Side-chain changes in an antibody Fv modelled against a polyketide cyclase

The starting design is an antibody Fv that sits against helices and loops of a polyketide cyclase from a Gammaproteobacteria bacterium, using all three heavy-chain CDRs together with CDR-L1 and CDR-L3. All structures and changes in binding described here are computed, not measured in the laboratory.

Starting design: VH: QVQLPESGPRLVKPSETLSLTCSVSGETDSNSNVEYTWIRQHPGKGLEWIGNIYLSGRTFYSPSLKTRLTISIDTSKNQFYLRLNSATAADTAVYYCARFEYSLSFLFSGDNEDYVWGQGTTVTVSS VL: DIVMTQSPLSLPVTPGEPASISCRSSQSLLIFVDKDDVDWYLQKPGQSPQLLIYLASNRASGVPDRFSGSGSGTYFTLKISRVEAEDVGVYYCMQNLRRPYTFGQGTKVEIK

Target: MKKSGPRVVGTWPDQAHHTPEQREKARIVLEFYQRFVIEHDPSVGPKFFGKSYTQHNPMVADGREGLRLFAETLRERFPDLEVEIKRVLVDGDFVILHVYSSINVCQTGTRGMAVMDIFRLEGDRIVEHWDVMQEIPETAANGNTMF

Predicted complex (target, then binder):
Amino acid sequence: MKKSGPRVVGTWPDQAHHTPEQREKARIVLEFYQRFVIEHDPSVGPKFFGKSYTQHNPMVADGREGLRLFAETLRERFPDLEVEIKRVLVDGDFVILHVYSSINVCQTGTRGMAVMDIFRLEGDRIVEHWDVMQEIPETAANGNTMF
Amino acid sequence: QVQLPESGPRLVKPSETLSLTCSVSGETDSNSNVEYTWIRQHPGKGLEWIGNIYLSGRTFYSPSLKTRLTISIDTSKNQFYLRLNSATAADTAVYYCARFEYSLSFLFSGDNEDYVWGQGTTVTVSS
Amino acid sequence: DIVMTQSPLSLPVTPGEPASISCRSSQSLLIFVDKDDVDWYLQKPGQSPQLLIYLASNRASGVPDRFSGSGSGTYFTLKISRVEAEDVGVYYCMQNLRRPYTFGQGTKVEIK
Repeated sequence: MKKSGPRVVGTWPDQAHHTPEQREKARIVLEFYQRFVIEHDPSVGPKFFGKSYTQHNPMVADGREGLRLFAETLRERFPDLEVEIKRVLVDGDFVILHVYSSINVCQTGTRGMAVMDIFRLEGDRIVEHWDVMQEIPETAANGNTMF
Repeated sequence: QVQLPESGPRLVKPSETLSLTCSVSGETDSNSNVEYTWIRQHPGKGLEWIGNIYLSGRTFYSPSLKTRLTISIDTSKNQFYLRLNSATAADTAVYYCARFEYSLSFLFSGDNEDYVWGQGTTVTVSS
Repeated sequence: DIVMTQSPLSLPVTPGEPASISCRSSQSLLIFVDKDDVDWYLQKPGQSPQLLIYLASNRASGVPDRFSGSGSGTYFTLKISRVEAEDVGVYYCMQNLRRPYTFGQGTKVEIK
């Protein structure tokens, strides 16, 4: 049961409805997100980054080094972090991930974060990122999860 | 509020195992990122982090001690433990247990400064 | 291992006057924009360490506003704007960015 650091759990979202081109863009982003960002494997970076990487999350420093530092922080501070990718969407050169993250899960209840990540590709390279995040509340007006 | 009394023998003979227990009381909630921690302070010296354990059982140890060190947790008893094998006079110190709860997230706000230390227990390693 | 170096190691103070303690790390401690993984503790005589400042500049709950922290990267400062008699003890900086977590040597603050 002991995991050696942050990890993606479950299987990647189904892409049967995507074109081959869309599947390839999503695969690039899914592999990058899992290996570079969550699993903190900086050695894969040259495979995925374009000439630049522009970051729009105000908590993450700009550029590829900023993202590497963020991934290192996840490994050091949240060694039991689990992330599940719920949905992947592709629109042109943009790939969008809908994500559950177990950050701040409590003993007496399970919360965590709902995240939307947007990545922009140039060709087969990742060049730009945005996200929004929300803590999952204990209750919901509609009786549904955020997923 | 959370309290962390340390317990165990105050005198340990050289080559024997130093064993301490930290009992956690008053805890209303904790998350998977709480570091249940051992820190020591040698006589007249500063503080030294020894290692920590998470609720999952995952451990991290100081490299200088890791060949002799075991930290374990029993969540059913609300206790975590320190075992330091092959004790020497250099292990004489005040031993603290601590509970470091990190609530830092990407949101920046809502950070929790819920850092709690035990009162410390003096362990002497002497023949 | 990240080395934390405090200055001064002994700081005699006069009540009512300001005091300043510095801490230098052997590596950058930045974790987020404007967040460095440095804590400051006060260990009063006969007591356990108590947290004063976390993430370089945030006061812990219940800590008087005469205490402030600043700095980024590799150089950090704890300031006491007006020292009181109850502020005596040993002050430690600590990095908790990379294991093993490490402390400065301590700064003994005492009334002169």

Numbering is sequential along each chain; binder residues are marked heavy or light, and unmarked residues belong to the target. At the start, heavy Y54, R58 and F60 gather around target P79. Salt bridges join heavy R58 to D80, light D37 to R77, light R98 to E72 and light R99 to E76. Each mutant is made from, and compared with, the best design so far, called the reference.

(1) Due to heavy L104→F and light L30→E, the predicted interaction is reinforced. In CDR-H3, the leucine only grazes F78 and N104, whereas the phenylalanine lies against F70, I103, M113 and M133 and hydrogen-bonds through its backbone to N104. Light 30, in CDR-L1, gives up a marginal contact with L69. Better filling of a hydrophobic patch is a plausible cause, although the changes are not tested separately. This mutant becomes the reference.

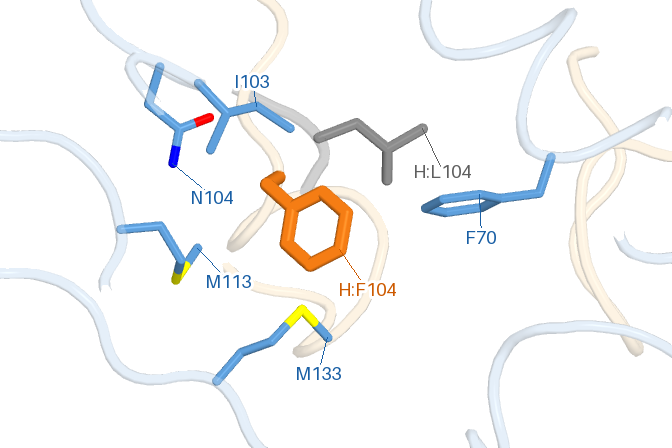
Heavy L104→F, with the old side chain in gray, the new one in orange, and target F70, I103, N104, M113 and M133 in blue. Throughout, dashed lines are the polar contacts of just the one model drawn; the text follows the consensus of the predictions, so the two can differ.

(2) Were the binder to take on heavy R58→H and light L55→N, the expected result would be a large loss of binding. The CDR-H2 arginine, though close to positively charged R7, rests on P79 and pairs with D80, while light L55 has no stable contact. The mutant cannot be placed reliably, so loss of the salt bridge is only a possible explanation. The reference stands.

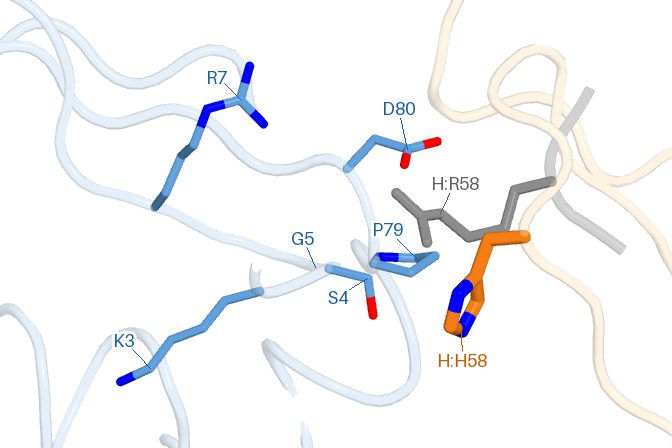
Heavy R58→H, with target R7, P79 and D80 among the residues drawn.

(3) Per the model, heavy F108→L probably boosts affinity for the target. This CDR-H3 residue moves from M59 to M133, and heavy N31 and F104 both gain contact with E135, the former through a hydrogen bond. The smaller, still hydrophobic side chain may let the loop settle closer to that target strand. The change is carried forward.

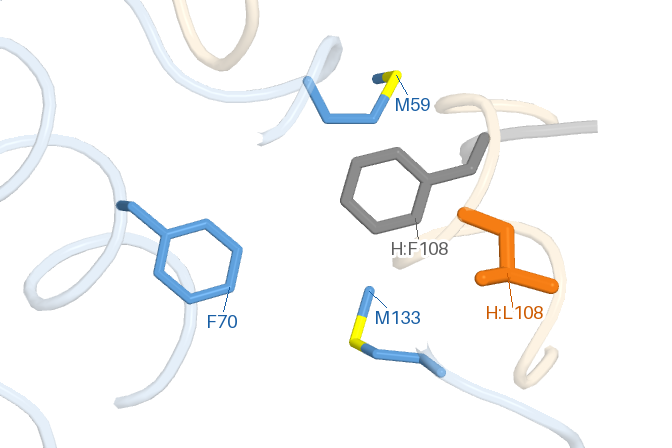
Heavy F108→L beside target M59, F70 and M133.

(4) Due to heavy S56→T and heavy S109→I, the modelled interaction is undermined. The CDR-H2 threonine keeps the serine's hydrogen bond to D80 and adds packing against D80 and C106, while heavy 109 loses a faint contact with M59. The binder shifts, and heavy N31 loses its hold on R111, G112 and E135, which may outweigh the contacts gained. Neither change is kept.

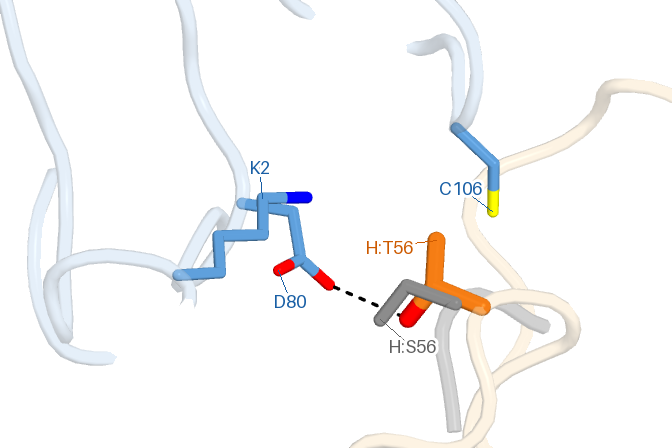
Heavy S56→T with target K2, D80 and C106.

(5) Were the binder to take on light F32→Y and light R98→Y, predicted binding would fall sharply. The CDR-L1 phenylalanine touches M59, F70 and T73, but its replacement retains only M59, perhaps because a hydroxyl suits this largely nonpolar site poorly. In CDR-L3, light 98 trades its salt bridge with E72 for a hydrogen bond and packing. The binder again moves at the expense of heavy N31, and the reference is retained.

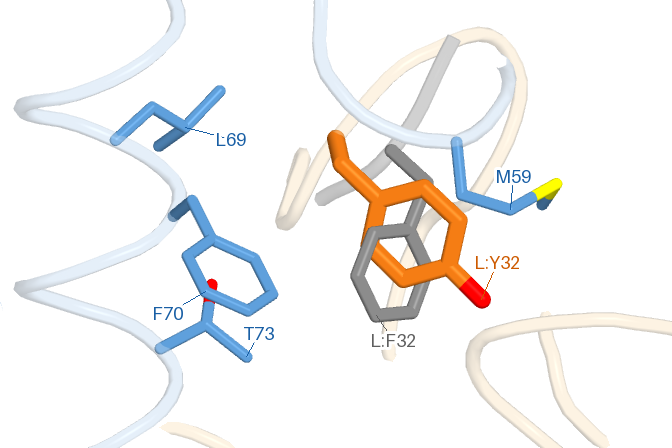
Light F32→Y with target M59, L69, F70 and T73.

(6) Per the model, light V33→A probably lowers affinity. The CDR-L1 valine lies against V60 and A61, whereas alanine contacts M59 and forms a backbone hydrogen bond with it. The accompanying shift separates heavy N31 from R111 and breaks its bonds to G112 and E135, suggesting a cost paid elsewhere in the interface. The reference is unchanged.

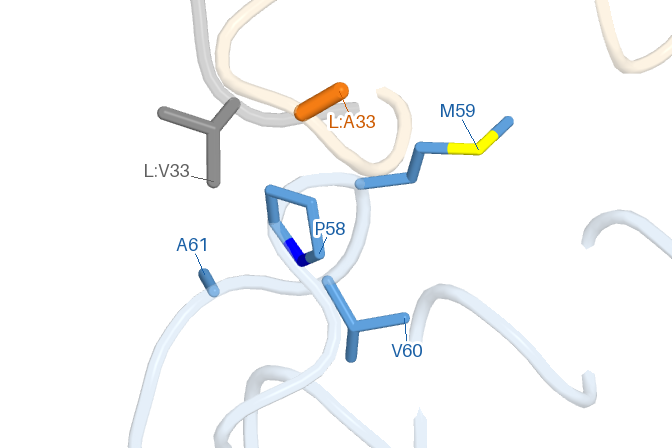
Light V33→A beside target P58, M59, V60 and A61.

(7) Due to heavy N33→E and heavy L55→N, the computed interaction is weakened. In CDR-H1, heavy N33 bonds to the R77 backbone and touches F78 and I103; glutamate keeps only F78 and brings a negative charge near D80, which probably repels it. In CDR-H2, heavy 55 exchanges packing against C106 and Q107 for a hydrogen bond to Q107. The mutant is set aside.

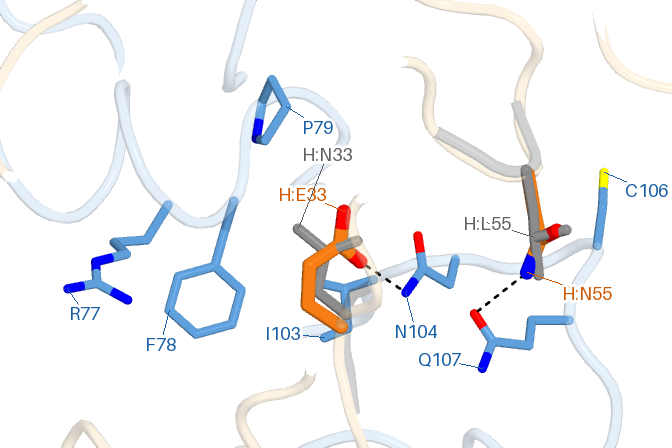
Heavy N33→E and heavy L55→N, with target residues including R77, F78, I103, C106 and Q107.

(8) Were the binder to take on heavy N33→Q and heavy L55→N, the result would be an improvement in predicted binding. Glutamine gives up the bond to R77 but reaches across F78, P79, D80 and I103, hydrogen-bonding to both the backbone and side chain of D80. Heavy N55 now rests on V105. Because this mutant differs from the previous one only at heavy 33, the comparison favors a neutral amide over an acid of similar length. Both changes enter the reference.

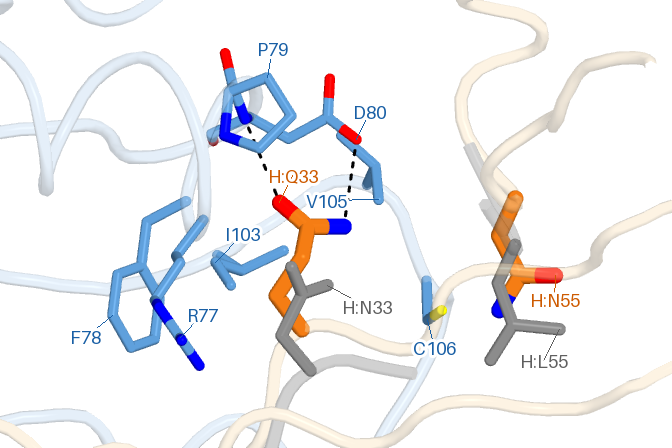
Heavy N33→Q and heavy L55→N, with target residues including F78, P79, D80, I103 and V105.

(9) Per the model, heavy S103→Y with heavy S109→D probably lowers affinity greatly. These CDR-H3 serines only brush F78 and M59, respectively. The tyrosine reaches N104 and bonds to E135, while the aspartate finds no lasting partner. The binder is displaced and heavy N31 parts from R111 and G112, possibly to accommodate the larger ring. Both changes are dropped.

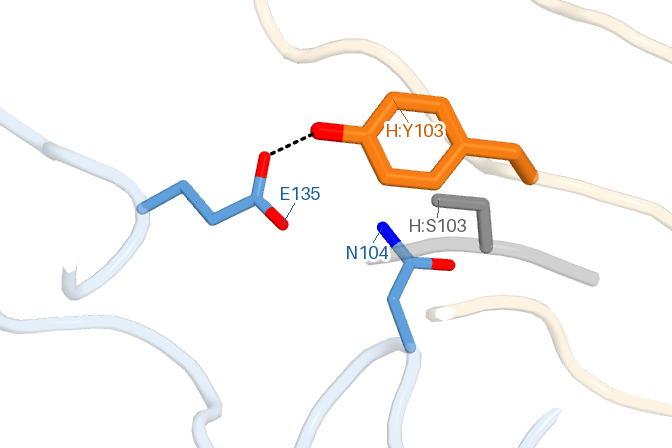
Heavy S103→Y with target N104 and E135.

(10) Due to heavy Q33→E and light L55→Q, the predicted interaction is severely undermined. Heavy Q33 is closely engaged with D80 in the reference, whereas light L55, in CDR-L2, merely skims R77. No dependable structure emerges for the mutant. Repulsion from D80 would agree with mutant 7, but light 55 also changes in mutant 2, which likewise cannot be placed, so it may contribute. The reference stands.

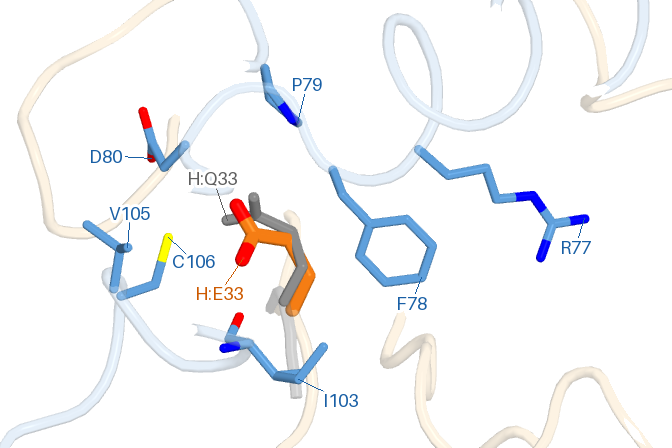
Heavy Q33→E, with target residues including R77, F78, P79, D80 and I103.

(11) Were the binder to take on light V33→A and light N96→D, binding would be expected to improve. Local contacts do not explain this. In the current reference, light V33 already makes the same M59 contacts as alanine, and light 96, in CDR-L3, remains at the fringe of R77. Elsewhere, heavy D29 gains a salt bridge with R111 and heavy F104 reaches T110. Since the alanine alone fares worse in mutant 6, the difference may reflect attraction between the new aspartate and R77, or the altered heavy chain. Both changes are carried forward.

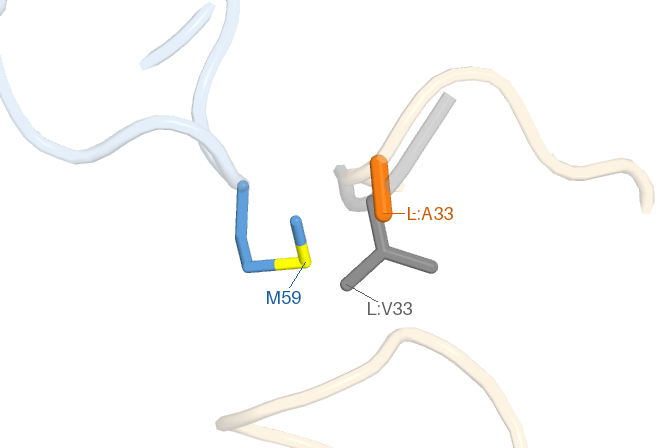
Light V33→A beside target M59.

(12) Per the model, heavy N112→G with light F32→L probably causes a steep drop in affinity. Heavy 112 has no persistent target contact in either form, although glycine could loosen CDR-H3. Leucine at light 32 keeps F70 but loses M59 and T73. As in mutant 5, incomplete coverage of this patch is a possible cause, though the second change prevents a firm assignment. The reference is retained.

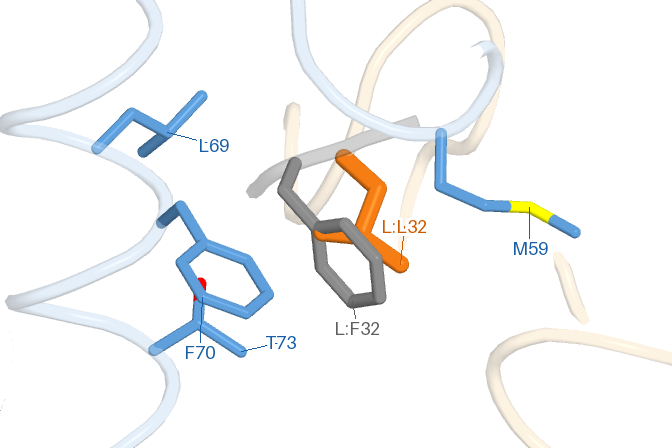
Light F32→L with target M59, L69, F70 and T73.

(13) Due to heavy Q33→N and light A33→V, which both restore starting residues, the modelled interaction is greatly weakened. The shorter amide returns to the R77 backbone and loses its bonds to D80, while the valine leaves M59 for A61. The salt bridge from heavy D29 to R111 also disappears. The result is consistent with a need for glutamine's reach, without isolating it. Neither reversion is kept.

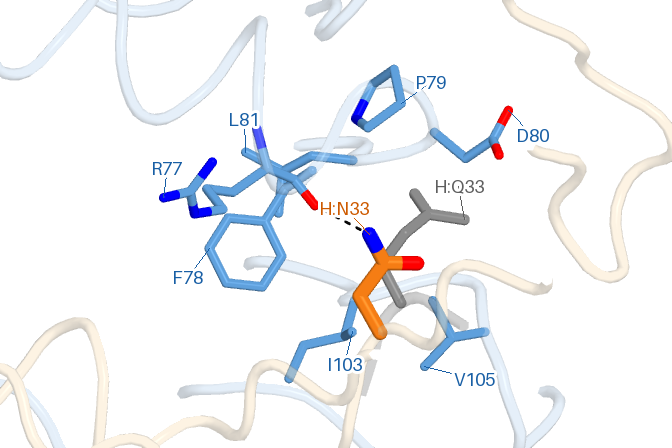
Heavy Q33→N, with target residues including R77, F78, D80, I103 and V105.

(14) Were the binder to take on light D36→Y, the result would be essentially no change in predicted binding. Neither side chain at this CDR-L1 position engages the target consistently. Heavy E113 loses its salt bridge with R77, at little apparent cost. The reference stays as it is.

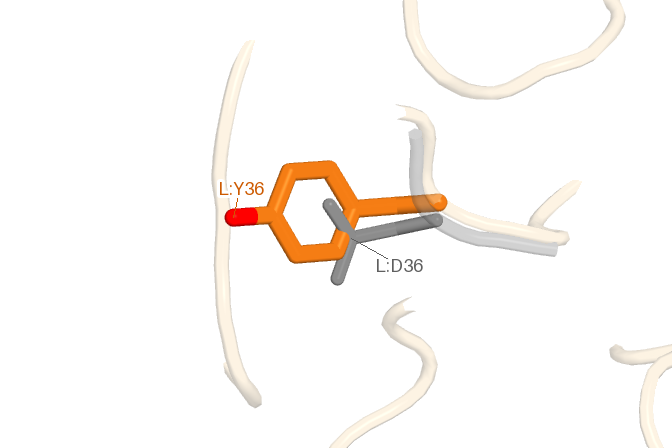
Light D36→Y, with no target residue near enough to be drawn.

The best design overall is mutant 11, which is confidently modelled and predicted to bind far better than the starting design. It carries heavy N33→Q, L55→N, L104→F and F108→L, together with light L30→E, V33→A and N96→D.

Final design: VH: QVQLPESGPRLVKPSETLSLTCSVSGETDSNSQVEYTWIRQHPGKGLEWIGNIYNSGRTFYSPSLKTRLTISIDTSKNQFYLRLNSATAADTAVYYCARFEYSFSFLLSGDNEDYVWGQGTTVTVSS VL: DIVMTQSPLSLPVTPGEPASISCRSSQSLEIFADKDDVDWYLQKPGQSPQLLIYLASNRASGVPDRFSGSGSGTYFTLKISRVEAEDVGVYYCMQDLRRPYTFGQGTKVEIK

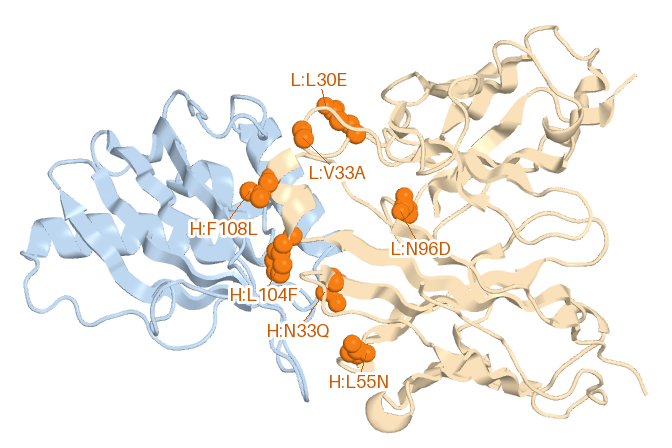
The final complex, with the target in pale blue, the binder in pale orange and the side chains that differ from the start as orange spheres.

For this target, the predictions favor a hydrophobic CDR-H3, with phenylalanine at heavy 104 against F78, L81, I103 and M113, and leucine at heavy 108 against M113 and M133. Heavy L107 and light F32 extend this nonpolar contact over F70. Around D80, they favor glutamine at heavy 33, serine at heavy 56 and arginine at heavy 58. Complementary charges complete the interface, with light R98 and R99 facing E72 and E76, and light D37 facing R77.

The predictions disfavor an acid at heavy 33 and, on the evidence of paired changes, replacement of light F32 or heavy R58, or added bulk at heavy 56 or 103. They also weigh against changes that pull heavy N31 away from R111 and G112, even when the changed residue gains contacts of its own.